The target is an aldehyde dehydrogenase domain-containing protein from Hypocreomycetidae.

Target sequence: MASSSLFAQLTAPNGVTYKQPLGLFINNEFVAAQSGQTIEAINPFDESVIARVHAAGVEDVDIAVQAARDAVEGPWGDVTSTERGRLLSRLADLVEAHAETLATIESWDGGKPFHIALQEDMQEVISVFRYYAGYADKLHGQVIETEKD

Starting minibinder: GKERVFKFSSGTVVKLFESGNRLVIPVFGNEDNPSYAMDIDLEKLSDEELLEPLIALVFVLASMRS

This is the structural model for those sequences.
């Protein structure tokens, strides 16, 4: 059951009503930021406040990293590399399958035209996840990538 | 774990840190301090359960870029 500060029912400009998560997502749960601070998400067309999103601090990131480290203490990373690749591909597939919904939300909150959000941003997210899915299978070095809008 | 860094032209920085079956995604607006964090256990969530975190991530990224 979600608390009122972690979700809001929003109506997008296309008339669709949906449940918008507003919390941080840590250890597979939406949670409030430790500080309680928020960021206002503003519709740039009319400058109205759409919602307030919980704002992470260093302590929230530390909690997430510690939880992830605890999860790896048993198995070797290599033993699960093929399974991680499949899971990352799954995430790419989800973005691709829901690209129109995600682009609608980005266009609303970010002010970017819908077709740009769909054709550029969503495609770059999909490409990133597919790249890491393949990379996770190969056990290779670091890559720093820069994306442009 | 490993860390990957993506920089958007807006100045927003997204990091991907992998540790076991976990994907940790801290997000930094135009500052060195984080503004959002996500920690996903990709093995334990169904496709339906993963959609909400994805919606949250897109919403946060859009709000930081405006």
């Amino acid at each position: 059951m979600a608390s009122s500060s972690l979700f809001a029912q929003l109506t997008a400009p296309n008339g669709v009503t949906y449940k918008q998560p507003l919390g941080l997502f840590i250890n597979n749960e939406f949670v409030a930021a430790q500080s309680g601070q928020t960021i206002e998400a503003i519709n740039p067309f009319d400058e109205s406040v759409i919602a307030r999103v919980h704002a992470a601090g260093v302590e929230d990131v530390d909690i997430a990293v510690q939880a992830a480290r605890d999860a790896v203490e048993g198995p070797w990373g290599d033993v699960t590399s093929t399974e991680r690749g499949r899971l990352l591909s799954r995430l790419a597939d989800l973005v691709e399958a829901h690209a129109e919904t995600l682009a609608t939300i980005e266009s609303w909150d970010g002010g970017k035209p819908f077709h740009i959000a769909l054709q550029e941003d969503m495609q770059e997210v999909i490409s990133v996840f597919r790249y890491y899915a393949g990379y996770a299978d190969k056990l290779h070095g670091q890559v720093i990538e820069t994306e442009k809008d | 774990g490993k860390e990957r860094v993506f920089k958007f032209s807006s100045g927003t920085v997204v990091k991907l840190f992998e540790s076991g079956n976990r994907l940790v995604i801290p997000v930094f607006g135009n500052e060195d301090n984080p503004s959002y964090a996500m920690d996903i256990d990709l093995e334990k969530l169904s496709d339906e359960e993963l959609l909400e975190p994805l919606i949250a991530l897109v919403f946060v990224l859009a709000s930081m870029r405006s």

All structures and binding outcomes here are predictions from computer models, not measurements.

## Design 1: L16M

The first change was L16M, in the binder's second strand, where leucine rested against the target's Y132. In the models, the changed binder outperformed the starting design and became the incumbent, the design to beat. M16 kept Y132, added a backbone hydrogen bond to it and reached the target's F129. Methionine's long, flexible side chain probably suited this pair of aromatic rings.

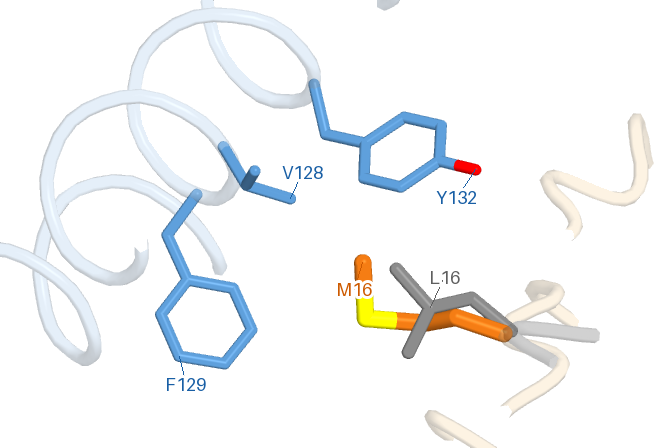
L16M beside the target's V128, F129 and Y132, with the old side chain in gray, the new one in orange and target residues in blue. Here and below, any dashes link polar atoms that lie close in one sampled model; only those that persist from model to model count as bonds in the text.

## Design 2: K2N/S19I

Binder K2 lay against the target's Y135, while S19 touched the target's A68 and hydrogen-bonded to its backbone. Taken together, K2N/S19I appeared neutral for predicted binding, and the incumbent stayed. N2 found no lasting partner, and I19 gave up the hydrogen bond but spread over the target's V65, A68 and R69. The gains and losses may have canceled out.

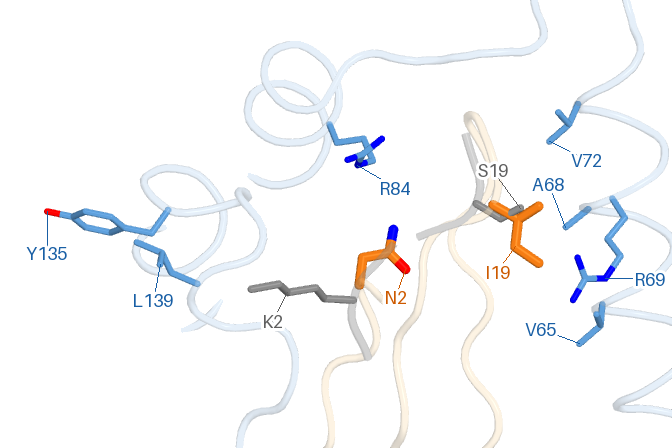
K2N/S19I, shown with target residues including V65, A68, R69 and Y135.

## Design 3: D39N

In the binder's fourth strand, D39 paired backbone to backbone with the target's F25, bonded to the backbone of N27 and touched A64. Under D39N, predicted affinity held steady, so the change was not kept. Asparagine preserved the pairing, extended it to the target's N27, touched I26 and bonded to the backbone of A64. The negative charge seemed dispensable, as one might expect where the main chain does much of the work.

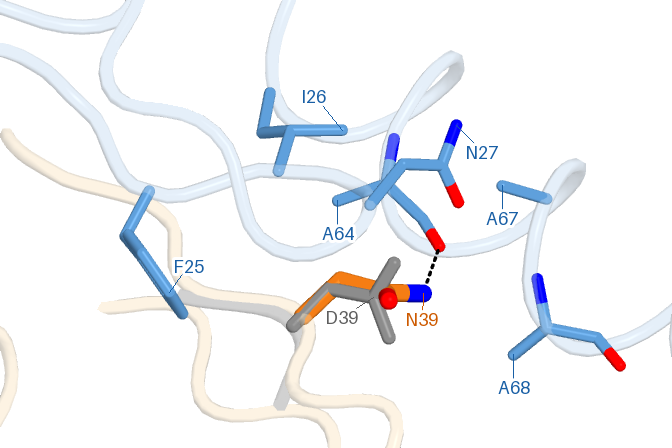
D39N with the target's F25, I26, N27 and A64.

## Design 4: L45Y/F59M

Binder L45, in the loop before the helix, touched the target's F25 and N28 and made a backbone hydrogen bond to R90. F59, on the binder's helix, sat among the target's L10, Q20, A41, I50, A51, V53, I105 and D109. After L45Y/F59M, predicted affinity was far lower, and both changes were dropped. The model could not place the binder reliably. Tyrosine may have crowded the loop, or methionine may have underfilled the pocket, but this design could not tell the two apart.

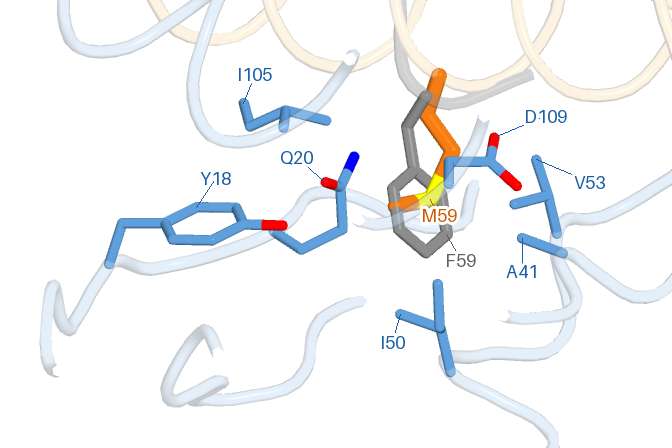
F59M among the target's Q20, A41, I50, V53, I105 and D109.

## Design 5: A37L/F59Y

Binder A37 paired with the backbone of the target's F25 and touched V61, while F59 occupied the pocket just described. According to the prediction, A37L/F59Y made the binder worse at holding the target, and the incumbent stood. L37 added contacts with the target's I26 and D60, but Y59 lost L10, I50, A51 and I105. A hydroxyl may fit poorly in that largely nonpolar pocket, though the leucine could also have contributed.

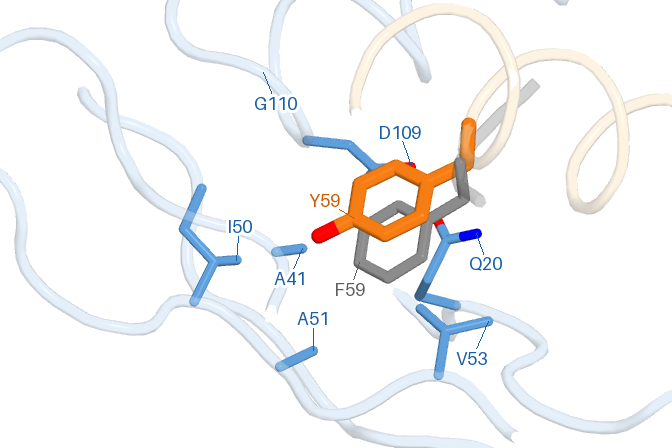
F59Y near the target's Q20, A41, I50, V53 and D109.

## Design 6: M38K/L50I

Binder M38 lay on the target's F25, and L50, early in the binder's helix, lay on the target's L94. With M38K/L50I, the binder was predicted to underperform the incumbent by a wide margin and was set aside. No dependable complex emerged. Lysine may have brought a charge into a sheltered spot, and isoleucine, which branches close to the backbone, is less comfortable in a helix than leucine. Either could have been responsible.

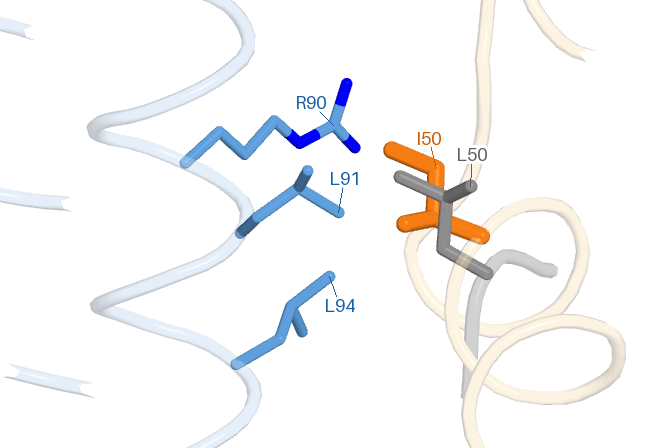
L50I beside the target's R90, L91 and L94.

## Design 7: A37V/M38Q

These changes fell on neighbors in the binder's fourth strand, where A37 touched the target's V61 and paired with F25, and M38 rested on F25. As a pair, A37V/M38Q appeared to favor binding in the models, and this design became the incumbent.

V37 kept the pairing and contacted the target's L24, I26, A56, D60, V61 and A64, while Q38 stayed on F25. Valine favors strands and plausibly filled space that alanine left empty, though its effect was not separated from glutamine's.

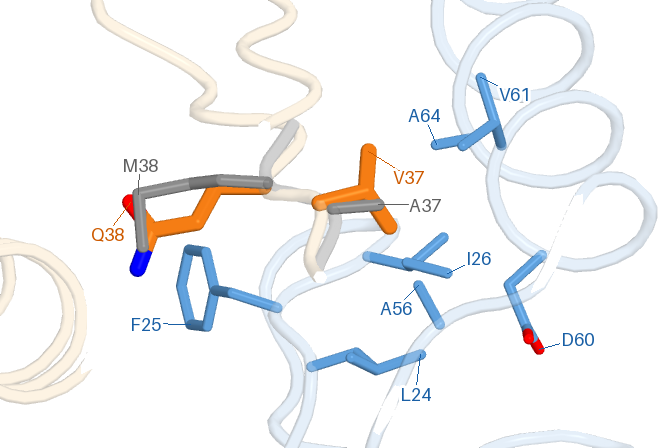
A37V/M38Q against the target's L24, F25, I26, A56, D60, V61 and A64.

## Design 8: S35A/L45A

Binder S35 paired with the target's A56 through the backbone, and L45 touched the target's F25 and N28 while its backbone bonded to R90. Under S35A/L45A, computed affinity stayed about level, leaving the incumbent in place. Both alanines kept their backbone hydrogen bonds, although A45 lost the leucine's packing. At these positions the main chain seemed to matter more than the original side chains.

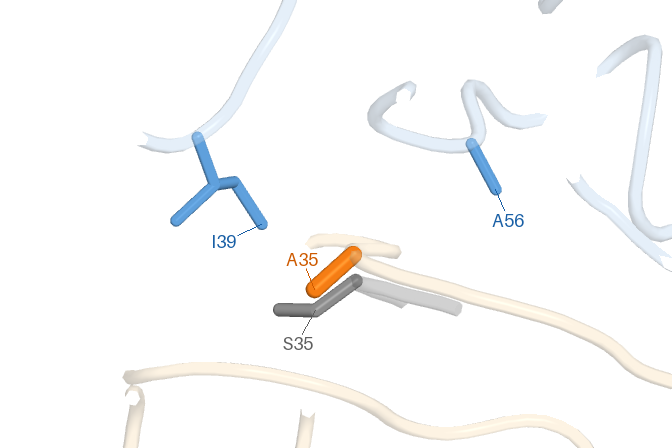
S35A with the target's I39 and A56.

## Design 9: L23K

L23, in the binder's third strand, nestled against the target's L88. After L23K, expected affinity was much lower, and the change was discarded. Lysine touched the target's L87 instead, and binder R4 and M16 both lost their packing against the target's Y132, with M16 also leaving F129. Putting a charge on this greasy surface probably unsettled the neighboring strands as well.

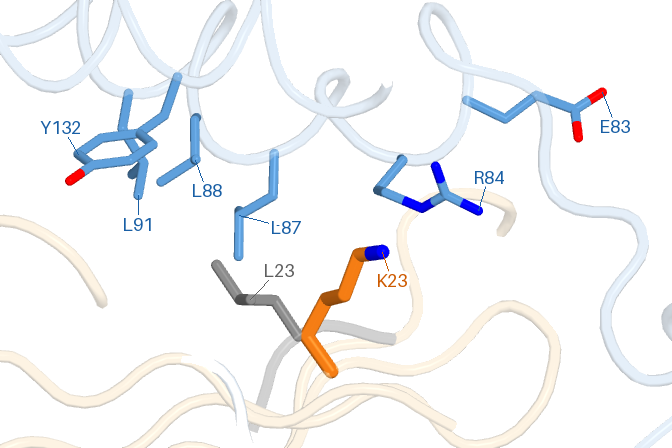
L23K near the target's R84, L87, L88, L91 and Y132.

## Design 10: V24M/L51D

Binder V24 only grazed the target's A64, V65 and A68, while L51 leaned on the target's H98. The models indicated that V24M/L51D made the binder far worse at holding the target, so neither change was kept. There was no trustworthy binding arrangement to inspect. Methionine may have been too long for its space, or aspartate may have weakened the helix and its packing.

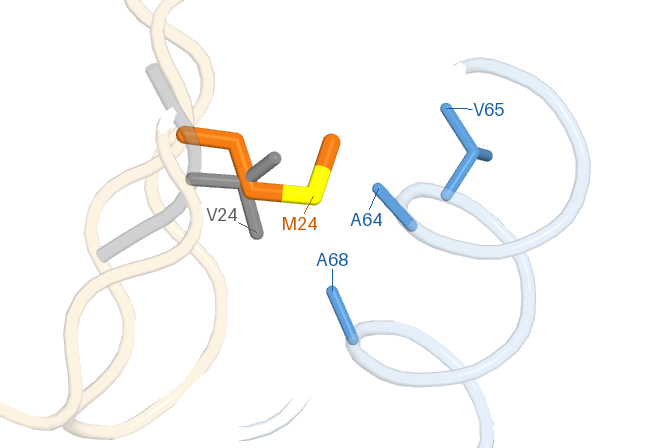
V24M facing the target's A64, V65 and A68.

## Design 11: L23S/L45Q

Binder L23 covered the target's L88, and L45 touched the target's F25 and N28 with a backbone bond to R90. L23S/L45Q was predicted to fall far short of the incumbent and went no further. The binder's position on the target was left uncertain. Given design 9, losing the nonpolar side chain at 23 was a plausible cause, although glutamine at 45 could not be cleared.

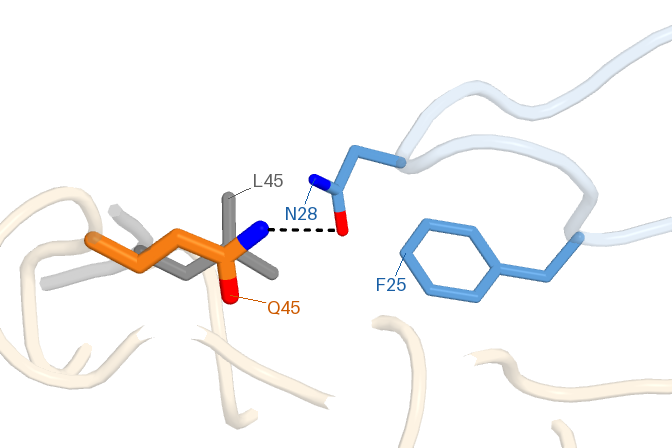
L45Q next to the target's F25 and N28.

## Design 12: E18M/F59M

Binder E18 lay against the target's R84 and formed a salt bridge with it, and F59 filled the pocket lined by the target's I50, V53 and I105. Together, E18M/F59M appeared to strengthen predicted binding, making this design the incumbent.

M18 gave up the salt bridge but stayed on the target's R84, reached L88 and made a backbone hydrogen bond to Y132. M59 made a narrower set of contacts than phenylalanine, keeping the target's Q20, A41, V53 and I105. Better nonpolar coverage around L88 may explain the gain, though neither change was tested alone. Since M59 was tolerated here, L45Y became the likelier source of trouble in design 4.

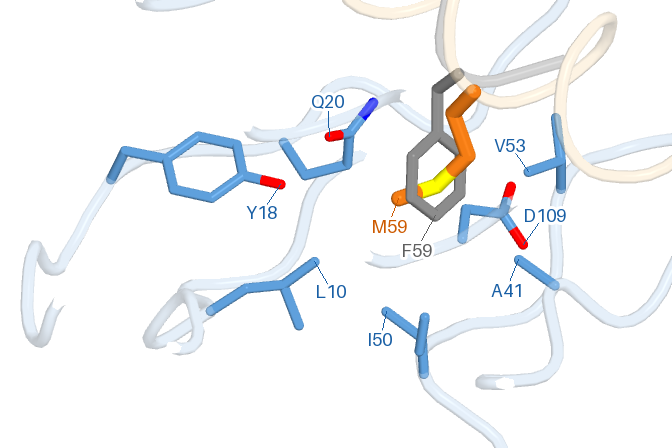
F59M with the target's L10, Q20, A41, I50, V53 and D109.

## Design 13: R4M/E52I

R4, in the binder's first strand, lay on the target's Y132. Binder E52 formed a salt bridge with the target's K19 and touched P21 and F30. Under R4M/E52I, modeled affinity dropped sharply, and the incumbent remained.

M4 contacted the target's L88, F129 and Y132, while I52 added F7 and lost the salt bridge. The binder also shifted, and its K2 and S19 lost their hydrogen bonds to the target. The new nonpolar contacts may have pulled it into a poorer overall fit.

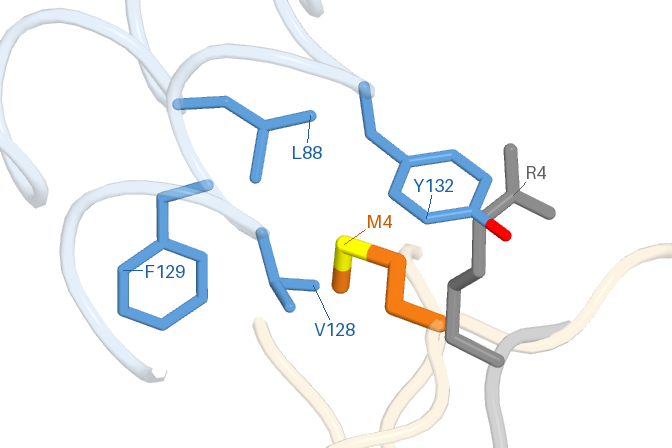
R4M near the target's L88, V128, F129 and Y132, with the old binder laid onto the new pose.

## Design 14: R4Q/K7R

Binder R4 rested on the target's Y132, and K7 just brushed the target's I144. After R4Q/K7R, predicted affinity was about the same, and the changes were not adopted. Q4 kept Y132 and bonded to the backbone of the target's Q142, while R7 only skimmed E145 and T146. Position 4 apparently could do without its charge when another long polar side chain took over.

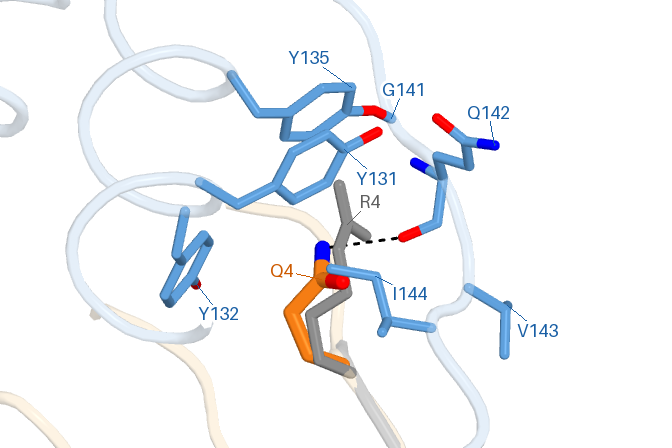
R4Q beside the target's Y131, Y132, Y135 and Q142.

## Design 15: I55K

On the binder's helix, I55 touched the target's P21 and I105 and made a backbone hydrogen bond to Q20. By the prediction, I55K left the binder no better or worse at holding the target, so isoleucine stayed. Lysine kept those contacts and bonded to the backbone of the target's K19, while binder E52 lost its salt bridge to that residue. Lysine's hydrocarbon stem probably stood in for isoleucine, with its charged tip finding a polar partner.

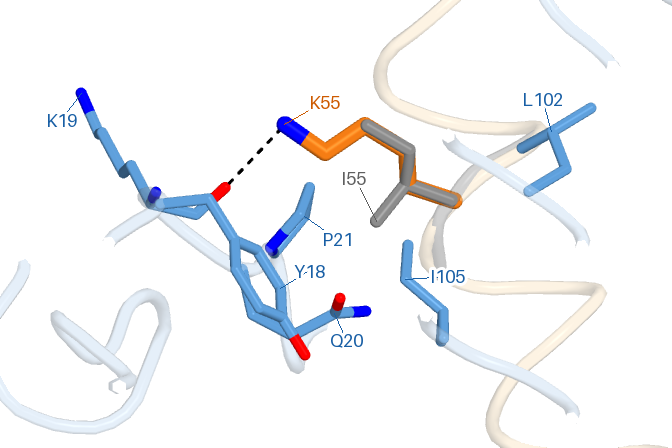
I55K with the target's K19, Q20, P21 and I105.

## Design 16: N21S

N21, in a loop between binder strands, touched the target's L87. With N21S, the modeled binder performed like the incumbent and did not replace it. The shorter serine hardly reached L87, which suggested that this contact contributed little.

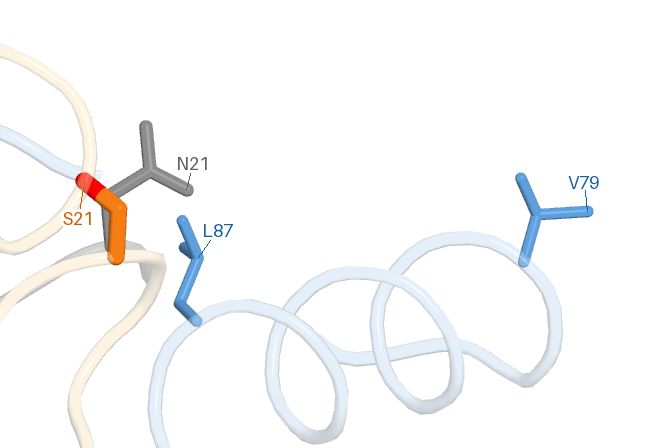
N21S near the target's V79 and L87.

## Design 17: V37L/L54M

Binder V37 paired with the target's F25 and contacted L24, D60, V61 and A64, while L54 sat against the target's L91, L94 and V95. In combination, V37L/L54M appeared to disfavor binding in the models and was dropped. L37 gained the target's I26 but lost L24 and D60, and M54 lost L94. Both designs with leucine at 37 fared worse, hinting that its shape fit less well than valine's, but each carried a second change.

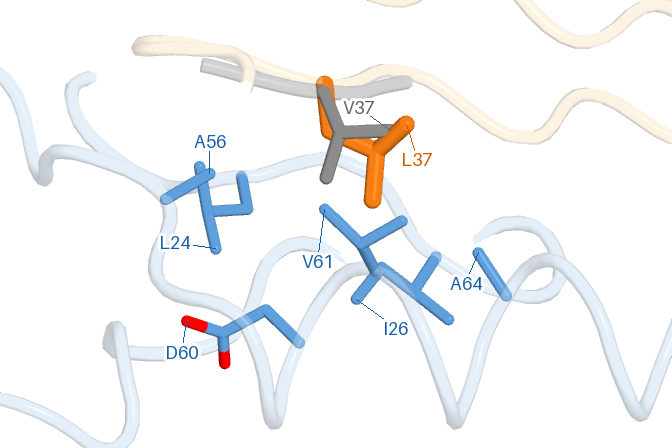
V37L among the target's L24, I26, D60, V61 and A64.

## Design 18: K2N

In this incumbent, binder K2 met the target's Y132 through a backbone hydrogen bond. Under K2N alone, predicted affinity was essentially unchanged, and lysine was retained. Asparagine made the same bond, so the side chain seemed to matter little, in keeping with design 2.

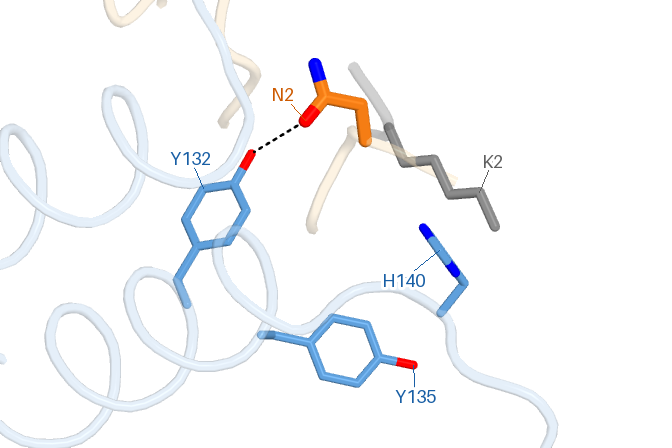
K2N with the target's Y132, Y135 and H140.

## Design 19: M16E/D41N

Binder M16 lay across the target's F129 and Y132, while D41 had only a glancing contact with the target's N28. After M16E/D41N, computed affinity was lower, and the incumbent held. E16 lost both aromatic rings and only grazed the target's L88, while N41 made a backbone hydrogen bond to N28. A charge on the aromatic patch was the likelier cause, consistent with design 1, though the two changes were not separated.

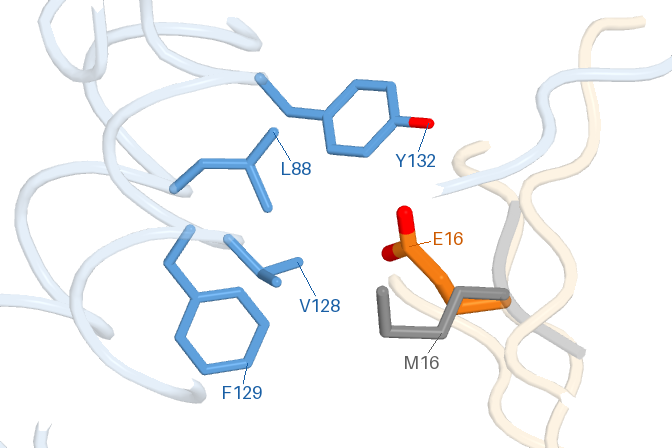
M16E near the target's L88, V128, F129 and Y132.

## What the target wants

The best design overall was design 12, which carried L16M, E18M, A37V, M38Q and F59M and was predicted to bind far better than the starting binder.

Final sequence: GKERVFKFSSGTVVKMFMSGNRLVIPVFGNEDNPSYVQDIDLEKLSDEELLEPLIALVMVLASMRS

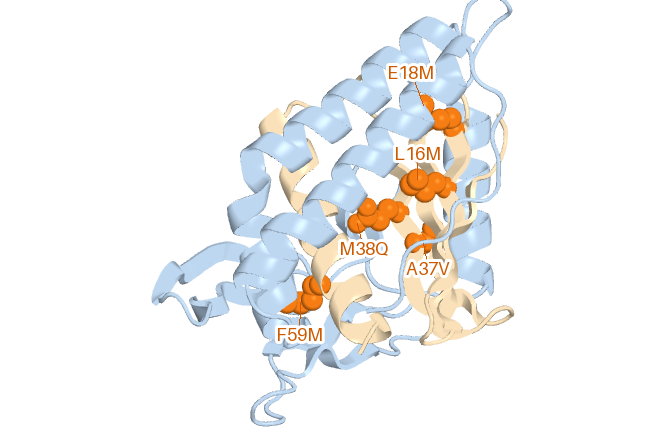
The final complex, with the target in pale blue, the binder in pale orange and the side chains that differ from the start as orange spheres.

The predictions favored nonpolar side chains over the target's L88, F129 and Y132, with methionine at binder positions 16 and 18 and leucine at 23. Only the gain at 16 was shown by a single change. Designs with a charge at 16, or lysine or serine at 23, fared worse.

They also favored a binder strand running from 35 to 39, with backbone bonds to the target's A56 and F25. The best design had compact, branched valine at 37 and uncharged glutamine at 38. Leucine at 37, lysine at 38 and tyrosine or glutamine at nearby 45 appeared only in weaker designs, always alongside another change.

On the binder's helix, the models favored keeping leucines 50, 51 and 54 against the target's L91, L94, V95 and H98, and methionine or phenylalanine rather than tyrosine at 59, though these preferences also came from paired changes. Salt bridges from binder D47 to the target's R90, and from binder R65 to the target's E106 and D121, persisted but were never tested.

Binder positions 2, 7, 21, 35, 39 and 55 tolerated the substitutions tried, as did 4 with glutamine. Extra nonpolar contact was no guarantee of improvement, and making 4 and 52 nonpolar together came with a shifted binder and much weaker predicted binding. Overall, the predictions favored well-fitted nonpolar side chains on the target's greasy patches, with the backbone pairing left intact.